# A nanobody against a Streptomyces helix-turn-helix regulator

We start with a nanobody that sits across helices, loops and a strand of its target, a helix-turn-helix transcriptional regulator from Streptomyces.

Here is the target: MIPASQPATSQTGPGAGRPAKLYRRSEREVGVSVPARQYELAGQLLADAVEESDSTGEPVRAVLFRKAAELGERLGAEAAAGVVDLLERHGFEPRREGDTVVLGNCPFHLLARKHVETVCGMNLHLLRGALATSGDTGYEACLSPAPGRCCVVLEPAS

And here is the starting design: EVQLVESGGGLVQPGGSLRLSCAASRFRIFVYYAYWVRQAPGKGLEWVSEITGNGSRTKYPDSVKGRFTISRDNAKNTLYLQMNSLRPEDTAVYYCAAAEFPRGGTSGDAFDYRGQGTLVTVSS

Structure prediction before any mutation:
Amino acid sequence: MIPASQPATSQTGPGAGRPAKLYRRSEREVGVSVPARQYELAGQLLADAVEESDSTGEPVRAVLFRKAAELGERLGAEAAAGVVDLLERHGFEPRREGDTVVLGNCPFHLLARKHVETVCGMNLHLLRGALATSGDTGYEACLSPAPGRCCVVLEPAS
Amino acid sequence: EVQLVESGGGLVQPGGSLRLSCAASRFRIFVYYAYWVRQAPGKGLEWVSEITGNGSRTKYPDSVKGRFTISRDNAKNTLYLQMNSLRPEDTAVYYCAAAEFPRGGTSGDAFDYRGQGTLVTVSS
Repeated sequence: MIPASQPATSQTGPGAGRPAKLYRRSEREVGVSVPARQYELAGQLLADAVEESDSTGEPVRAVLFRKAAELGERLGAEAAAGVVDLLERHGFEPRREGDTVVLGNCPFHLLARKHVETVCGMNLHLLRGALATSGDTGYEACLSPAPGRCCVVLEPAS
Repeated sequence: EVQLVESGGGLVQPGGSLRLSCAASRFRIFVYYAYWVRQAPGKGLEWVSEITGNGSRTKYPDSVKGRFTISRDNAKNTLYLQMNSLRPEDTAVYYCAAAEFPRGGTSGDAFDYRGQGTLVTVSS
């Protein structure tokens, strides 16, 4: 039996004393748990953007944002019951906070803190693309960063 | 490269109509706030119309309200301006433009993209 569950991070005091020996590792691995569809979607956008940027010389972020918008437009064109239902079907976990719809699960959620401009821009263009083709005129997509949720929200259109 | 290309300008008599088109390439114009702006000879840029990407809201200044209509065709990635009841003071170069954030919601005047313009002349 391999004691792979014994990593070196069970200590909580200053410095590197001992416990005690014990380590807690599983929570970090569980914390990387993003729905497979969101990973694949985001990975495809990035890979396609790198390849097109290399081929055309266009700045990679510009290509990424355009491709995110184009993907959003394809998704929105398939909406039958509005954009919120579309987002629920695709695992974004929309929920209402007052009149605003916030998202609990967005592409690259774990990277947003380190790569805010790229991740939030990609998600904004994705959601605006979906709105542009969905026929749902009840919302606008806006940046509204807050702890524990996607930086893109849907606000009621006035 | 990213471009906005306007077309449809020309000479028209007062009271006439024109329809301007703006084709976007290499970006999806309707994920932006889209605009028509104009510049009369010797004047600065004047905002003429705004539309949101999903079409939920359009806005016009009083100078053109009721005469001009902004519209979109997302499948063609194209913005339109229908101009009716044209007056000599509508003579200008008309530009389409796009901004990631609404001009009314920010202090900035800059657009992220603007086309080269199309000339509209309203004259007898």

Numbering runs sequentially along each chain, without an antibody scheme. Every structure is computed and every verdict on binding is predicted from a modeled interface, with nothing measured.

In the binder's CDR1, Arg26 and Arg28 form salt bridges with target Glu58 and Glu73, respectively, while Val31 and Tyr32 rest against target His125. In CDR2, Asn54 lies against target Leu131 and hydrogen-bonds to the backbone nearby. Binder Tyr33, Ser56 and Arg57 converge on target Glu140, and from CDR3, Glu100 reaches target His125 and Arg128.

We compare each mutant with the incumbent, the best design so far.

## CDR2 beside target Glu140

We begin with R57L, and predicted affinity falls sharply. Binder Arg57 pairs with target Glu140, and with leucine there the nanobody has no reliable placement. A hydrocarbon side chain is presumably a poor partner for that carboxylate. The starting design remains the incumbent.

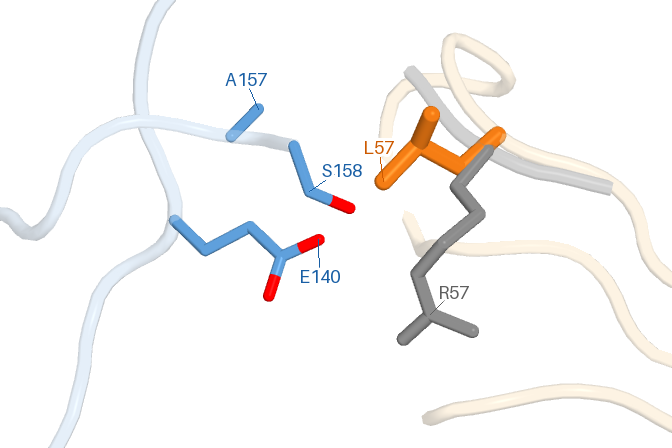
R57L is laid onto the earlier pose, with the old side chain gray, the new one orange, and target Glu140, Ala157 and Ser158 blue. In every panel, a dashed line is a polar contact in that particular model; the text follows the consensus of the predictions, so the two can differ.

Next door, S56G is predicted to bind better. Serine rests on target Thr137 and hydrogen-bonds to Glu140, whereas glycine only grazes Thr137. Lost contacts don't explain a gain, though glycine may let the loop turn more comfortably. We carry S56G forward.

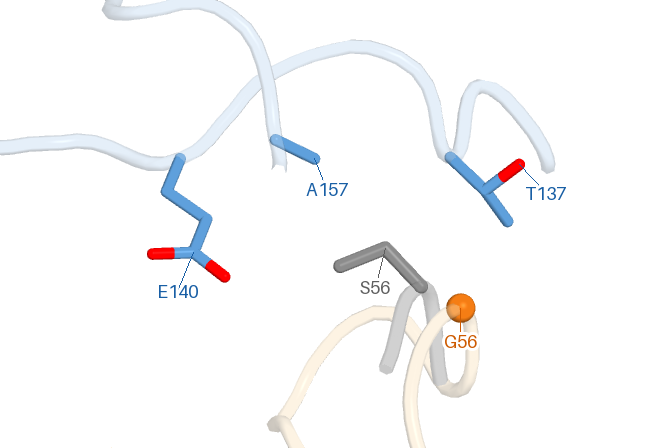
S56G is shown with target Thr137, Glu140 and Ala157.

## CDR1 along the helix, and the edge of CDR3

F27M is predicted to destabilize the complex greatly. Binder Phe27 only brushes target Arg66, yet methionine leaves the binding mode uncertain. The ring may matter within the nanobody, bracing the loop that presents Arg26 and Arg28.

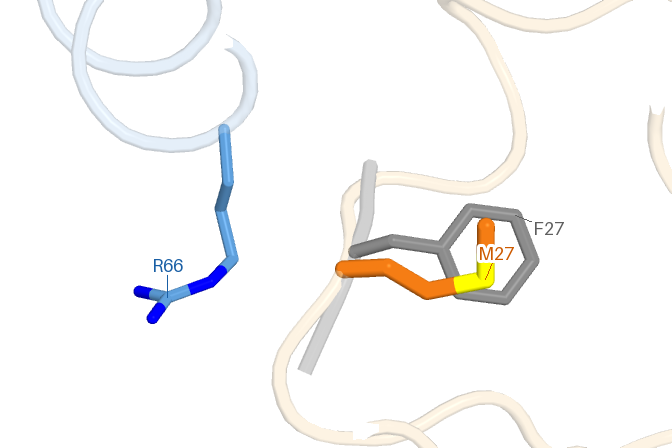
F27M appears beside target Arg66.

Over in CDR3, G108L is predicted to bind worse. Glycine has no lasting contact with the target, and the mutant has no dependable pose. Contacts offer no explanation, but the loop may lack room for leucine.

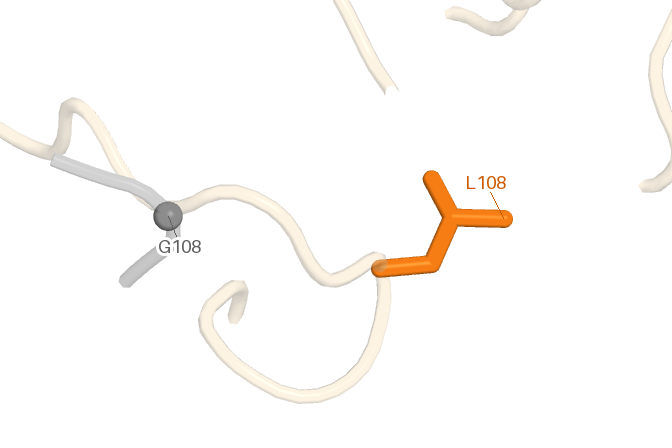
G108L is laid onto the earlier pose, with no target residue near enough to draw.

Put them together as F27M/G108L, and predicted affinity drops steeply. Neither original residue does much directly at the interface, but the placement again becomes unreliable. We see no sign that either mutation compensates for the other.

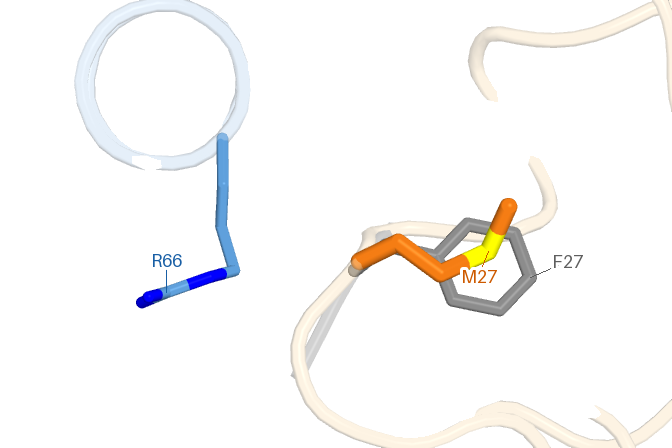
F27M, from the double mutant, is shown with target Arg66.

Now take R26K, which is predicted to be harmful. Lysine keeps the salt bridge to target Glu58 and the backbone hydrogen bond to target Arg66, and it even avoids arginine's close approach to that residue's positive charge. The contacts therefore don't account for the loss. Perhaps arginine's broad guanidinium group suits this acidic patch better.

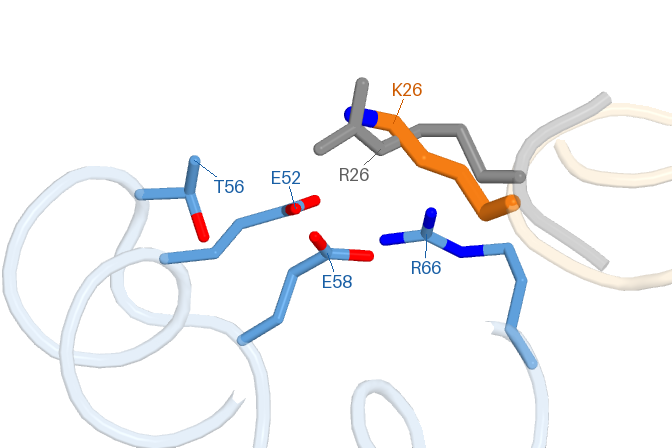
R26K is shown among target Glu52, Thr56, Glu58 and Arg66.

R28L/R57T is predicted to bind far worse. Binder Arg28 lies along target Ala69, Glu70 and Glu73, forming a salt bridge with the last, while binder Arg57 pairs with target Glu140. With both arginines gone, no clear pose emerges. Lost charge pairing is a likely cause, but we can't divide the blame.

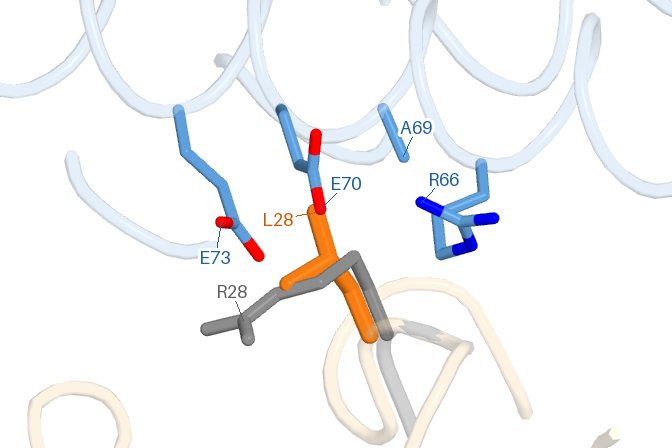
R28L is laid onto the earlier pose beside target Arg66, Ala69, Glu70 and Glu73.

## The middle of the interface and its surroundings

With N54I, predicted affinity falls a long way. In the incumbent, binder Asn54 nestles against target Leu131 and hydrogen-bonds to the backbone of Tyr139. The mutant can't be placed with confidence. Isoleucine might seem a natural neighbor for leucine, but its side chain makes no hydrogen bonds, which this site probably needs.

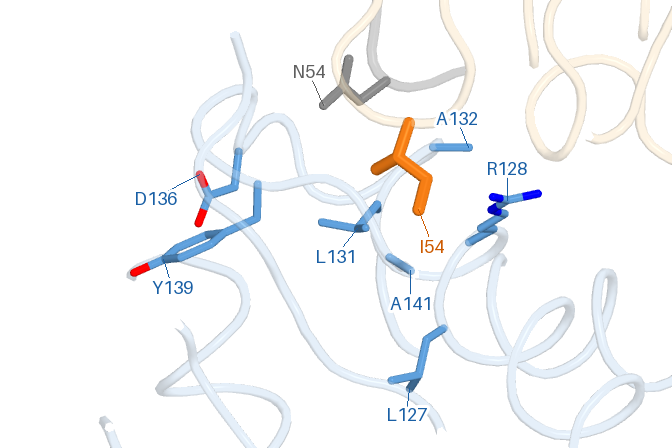
N54I is laid onto the earlier pose, amid target residues including Leu131, Ala132, Asp136 and Tyr139.

With F101N, predicted affinity rises a long way. Neither side chain at this CDR3 position keeps contact with the target. Elsewhere, binder Asn54 picks up a hydrogen bond to the backbone of target Asp136, and framework Asn74 gains one to target Glu73. The effect looks indirect, perhaps a shift in how the nanobody seats itself. F101N joins S56G in the incumbent.

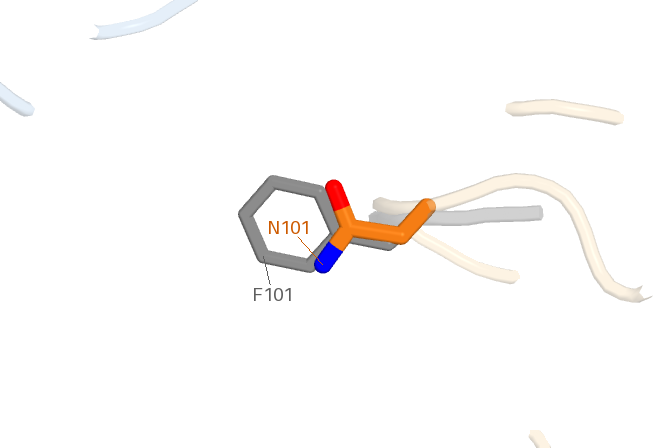
F101N is shown with no target residue within drawing range.

T52S is predicted to be harmless, leaving binding about level. Threonine and serine both just skim target Glu140, so the methyl group seems to matter little. Binder Asn54 loses its bond to the target's Asp136 backbone at no evident net cost. We keep threonine.

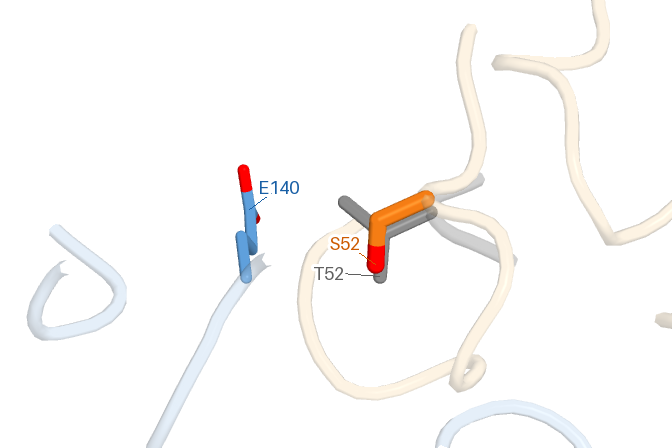
T52S appears next to target Glu140.

V31S/Y33K is predicted to stabilize the complex. Binder Val31 leans on target Ala69, His125 and Arg128, whereas serine concentrates on His125, adding backbone and side-chain hydrogen bonds to its packing there. Binder Tyr33 touches and hydrogen-bonds to target Glu140, while lysine finds no persistent partner.

Meanwhile, binder Glu100 gains a hydrogen bond to target His125, and binder Asn54 loses touch with target Thr137. A better polar fit around His125 is a tempting explanation, but neither mutation is tested alone. Both enter the incumbent.

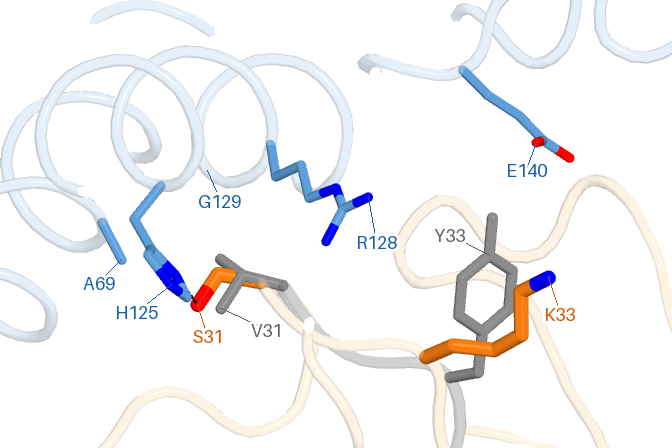
V31S/Y33K is shown with target Ala69, His125, Arg128, Gly129 and Glu140.

S31I/N54A is predicted to be very harmful. Binder Ser31 hydrogen-bonds to target His125, and binder Asn54 to the backbone of target Asp136 and Tyr139. Neither new side chain can do that, and the pose becomes doubtful. This fits the polar requirement suggested by N54I, although either mutation could be responsible here.

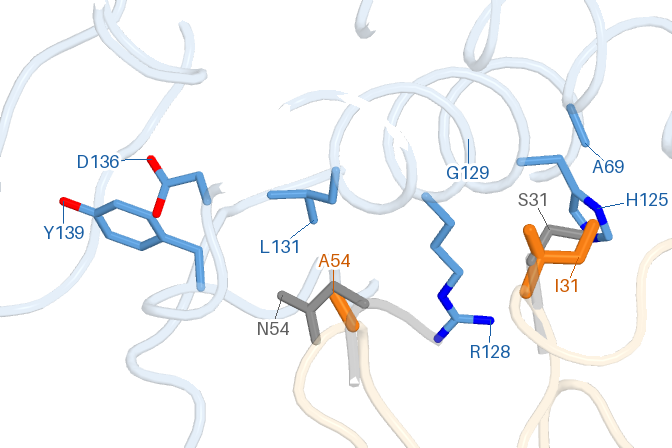
S31I/N54A is shown with target residues including His125, Leu131, Asp136 and Tyr139.

## The helical face and the acidic flanks

R28P is predicted to destabilize the complex severely. Binder Arg28 supplies packing along the target helix and the salt bridge to Glu73, and the proline mutant finds no convincing fit. Like leucine earlier, proline lacks arginine's charge and reach, and it may also distort CDR1.

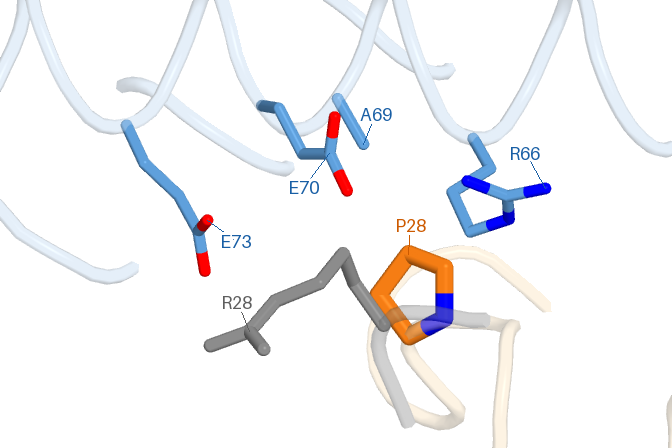
R28P appears alongside target Arg66, Ala69, Glu70 and Glu73.

For Y32Q/E100Q, predicted affinity plunges. Binder Tyr32 rests on target His125. Binder Glu100 lies against target Leu124, hydrogen-bonds to His125 and makes a backbone hydrogen bond with Arg128. The glutamines leave the arrangement unresolved. We remove a ring and a negative charge from the same patch, and either loss might matter.

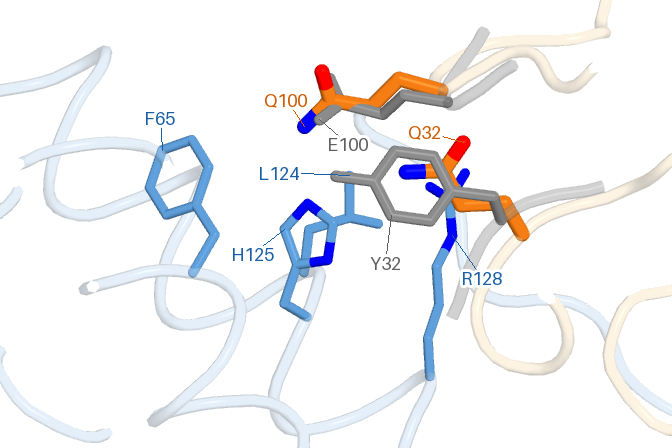
Y32Q/E100Q is shown with target Phe65, Leu124, His125 and Arg128.

F27N is predicted to bind much worse. Binder Phe27 still makes only glancing contact with target Arg66, yet with asparagine the model settles on no trustworthy pose. Since both a polar and a flexible hydrophobic replacement fare badly, a structural role for the ring looks more plausible.

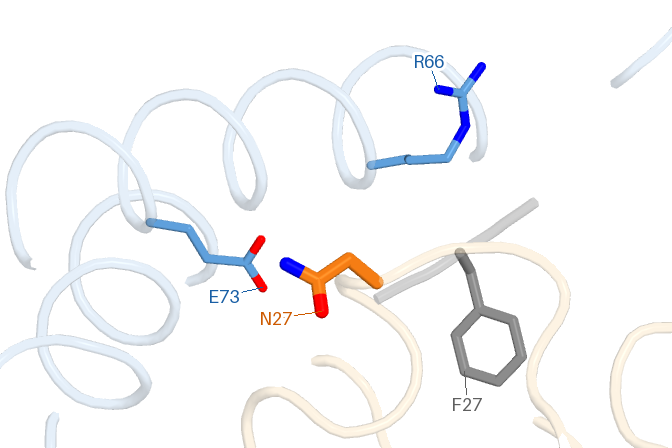
F27N is laid onto the earlier pose near target Arg66 and Glu73.

R26G/S31G brings a large fall in predicted affinity. In this incumbent, binder Arg26 forms salt bridges with target Glu52 and Glu58, while binder Ser31 engages target His125. Glycines strip away those side chains and may loosen CDR1, and the mutant's placement is uncertain. We can't separate their effects.

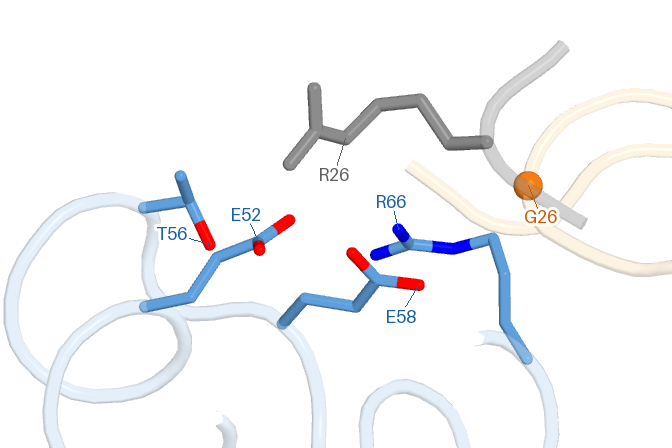
R26G is shown among target Glu52, Thr56, Glu58 and Arg66.

With R57K, predicted affinity holds about steady. Arginine's salt bridge to target Glu140 gives way to a light touch from lysine. Set beside leucine and threonine, this suggests that a nearby positive charge matters more than the exact bridge, though those mutations come in different backgrounds. Arginine stays.

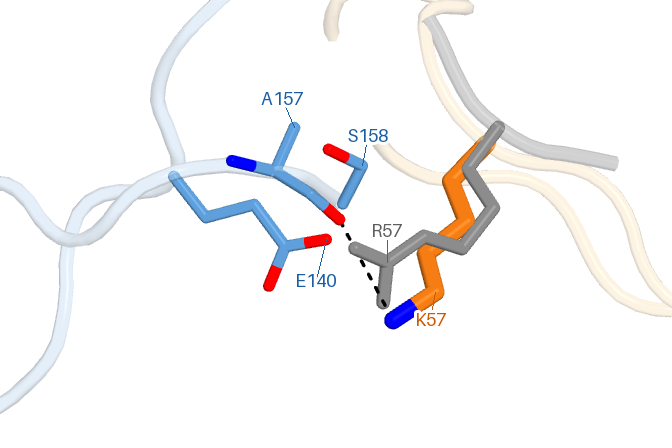
R57K appears with target Glu140, Ala157 and Ser158.

## The whole interface

The best design overall is V31S/Y33K/S56G/F101N, which is predicted to bind far better than the start and has a confidently modeled interface.

Here is its sequence: EVQLVESGGGLVQPGGSLRLSCAASRFRIFSYKAYWVRQAPGKGLEWVSEITGNGGRTKYPDSVKGRFTISRDNAKNTLYLQMNSLRPEDTAVYYCAAAENPRGGTSGDAFDYRGQGTLVTVSS

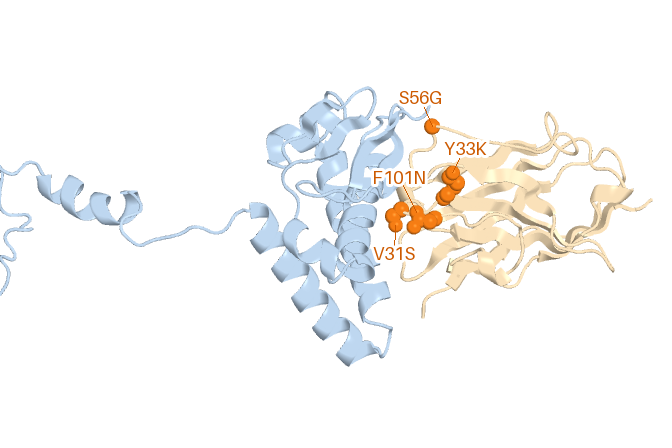
The whole final complex shows the target in pale blue and the binder in pale orange, with the side chains changed by V31S/Y33K/S56G/F101N as orange spheres.

So what does this target want? The predictions favor positive side chains facing its glutamates: binder Arg26 toward Glu52 and Glu58, binder Arg28 toward Glu73, and arginine or lysine at binder position 57 toward Glu140. They also favor binder Asn54 against the target's backbone, and binder Ser31, Tyr32 and Glu100 around target His125, although the evidence for that group comes from paired mutations, with Ser31 arriving alongside Lys33.

Binder positions with little direct contact count too, and there the predictions prefer phenylalanine at 27, glycine at 56 and 108, and asparagine at 101. They advise against neutralizing the interface arginines, putting hydrophobic side chains at 54, or assuming that a residue is free to change because it hardly meets the target.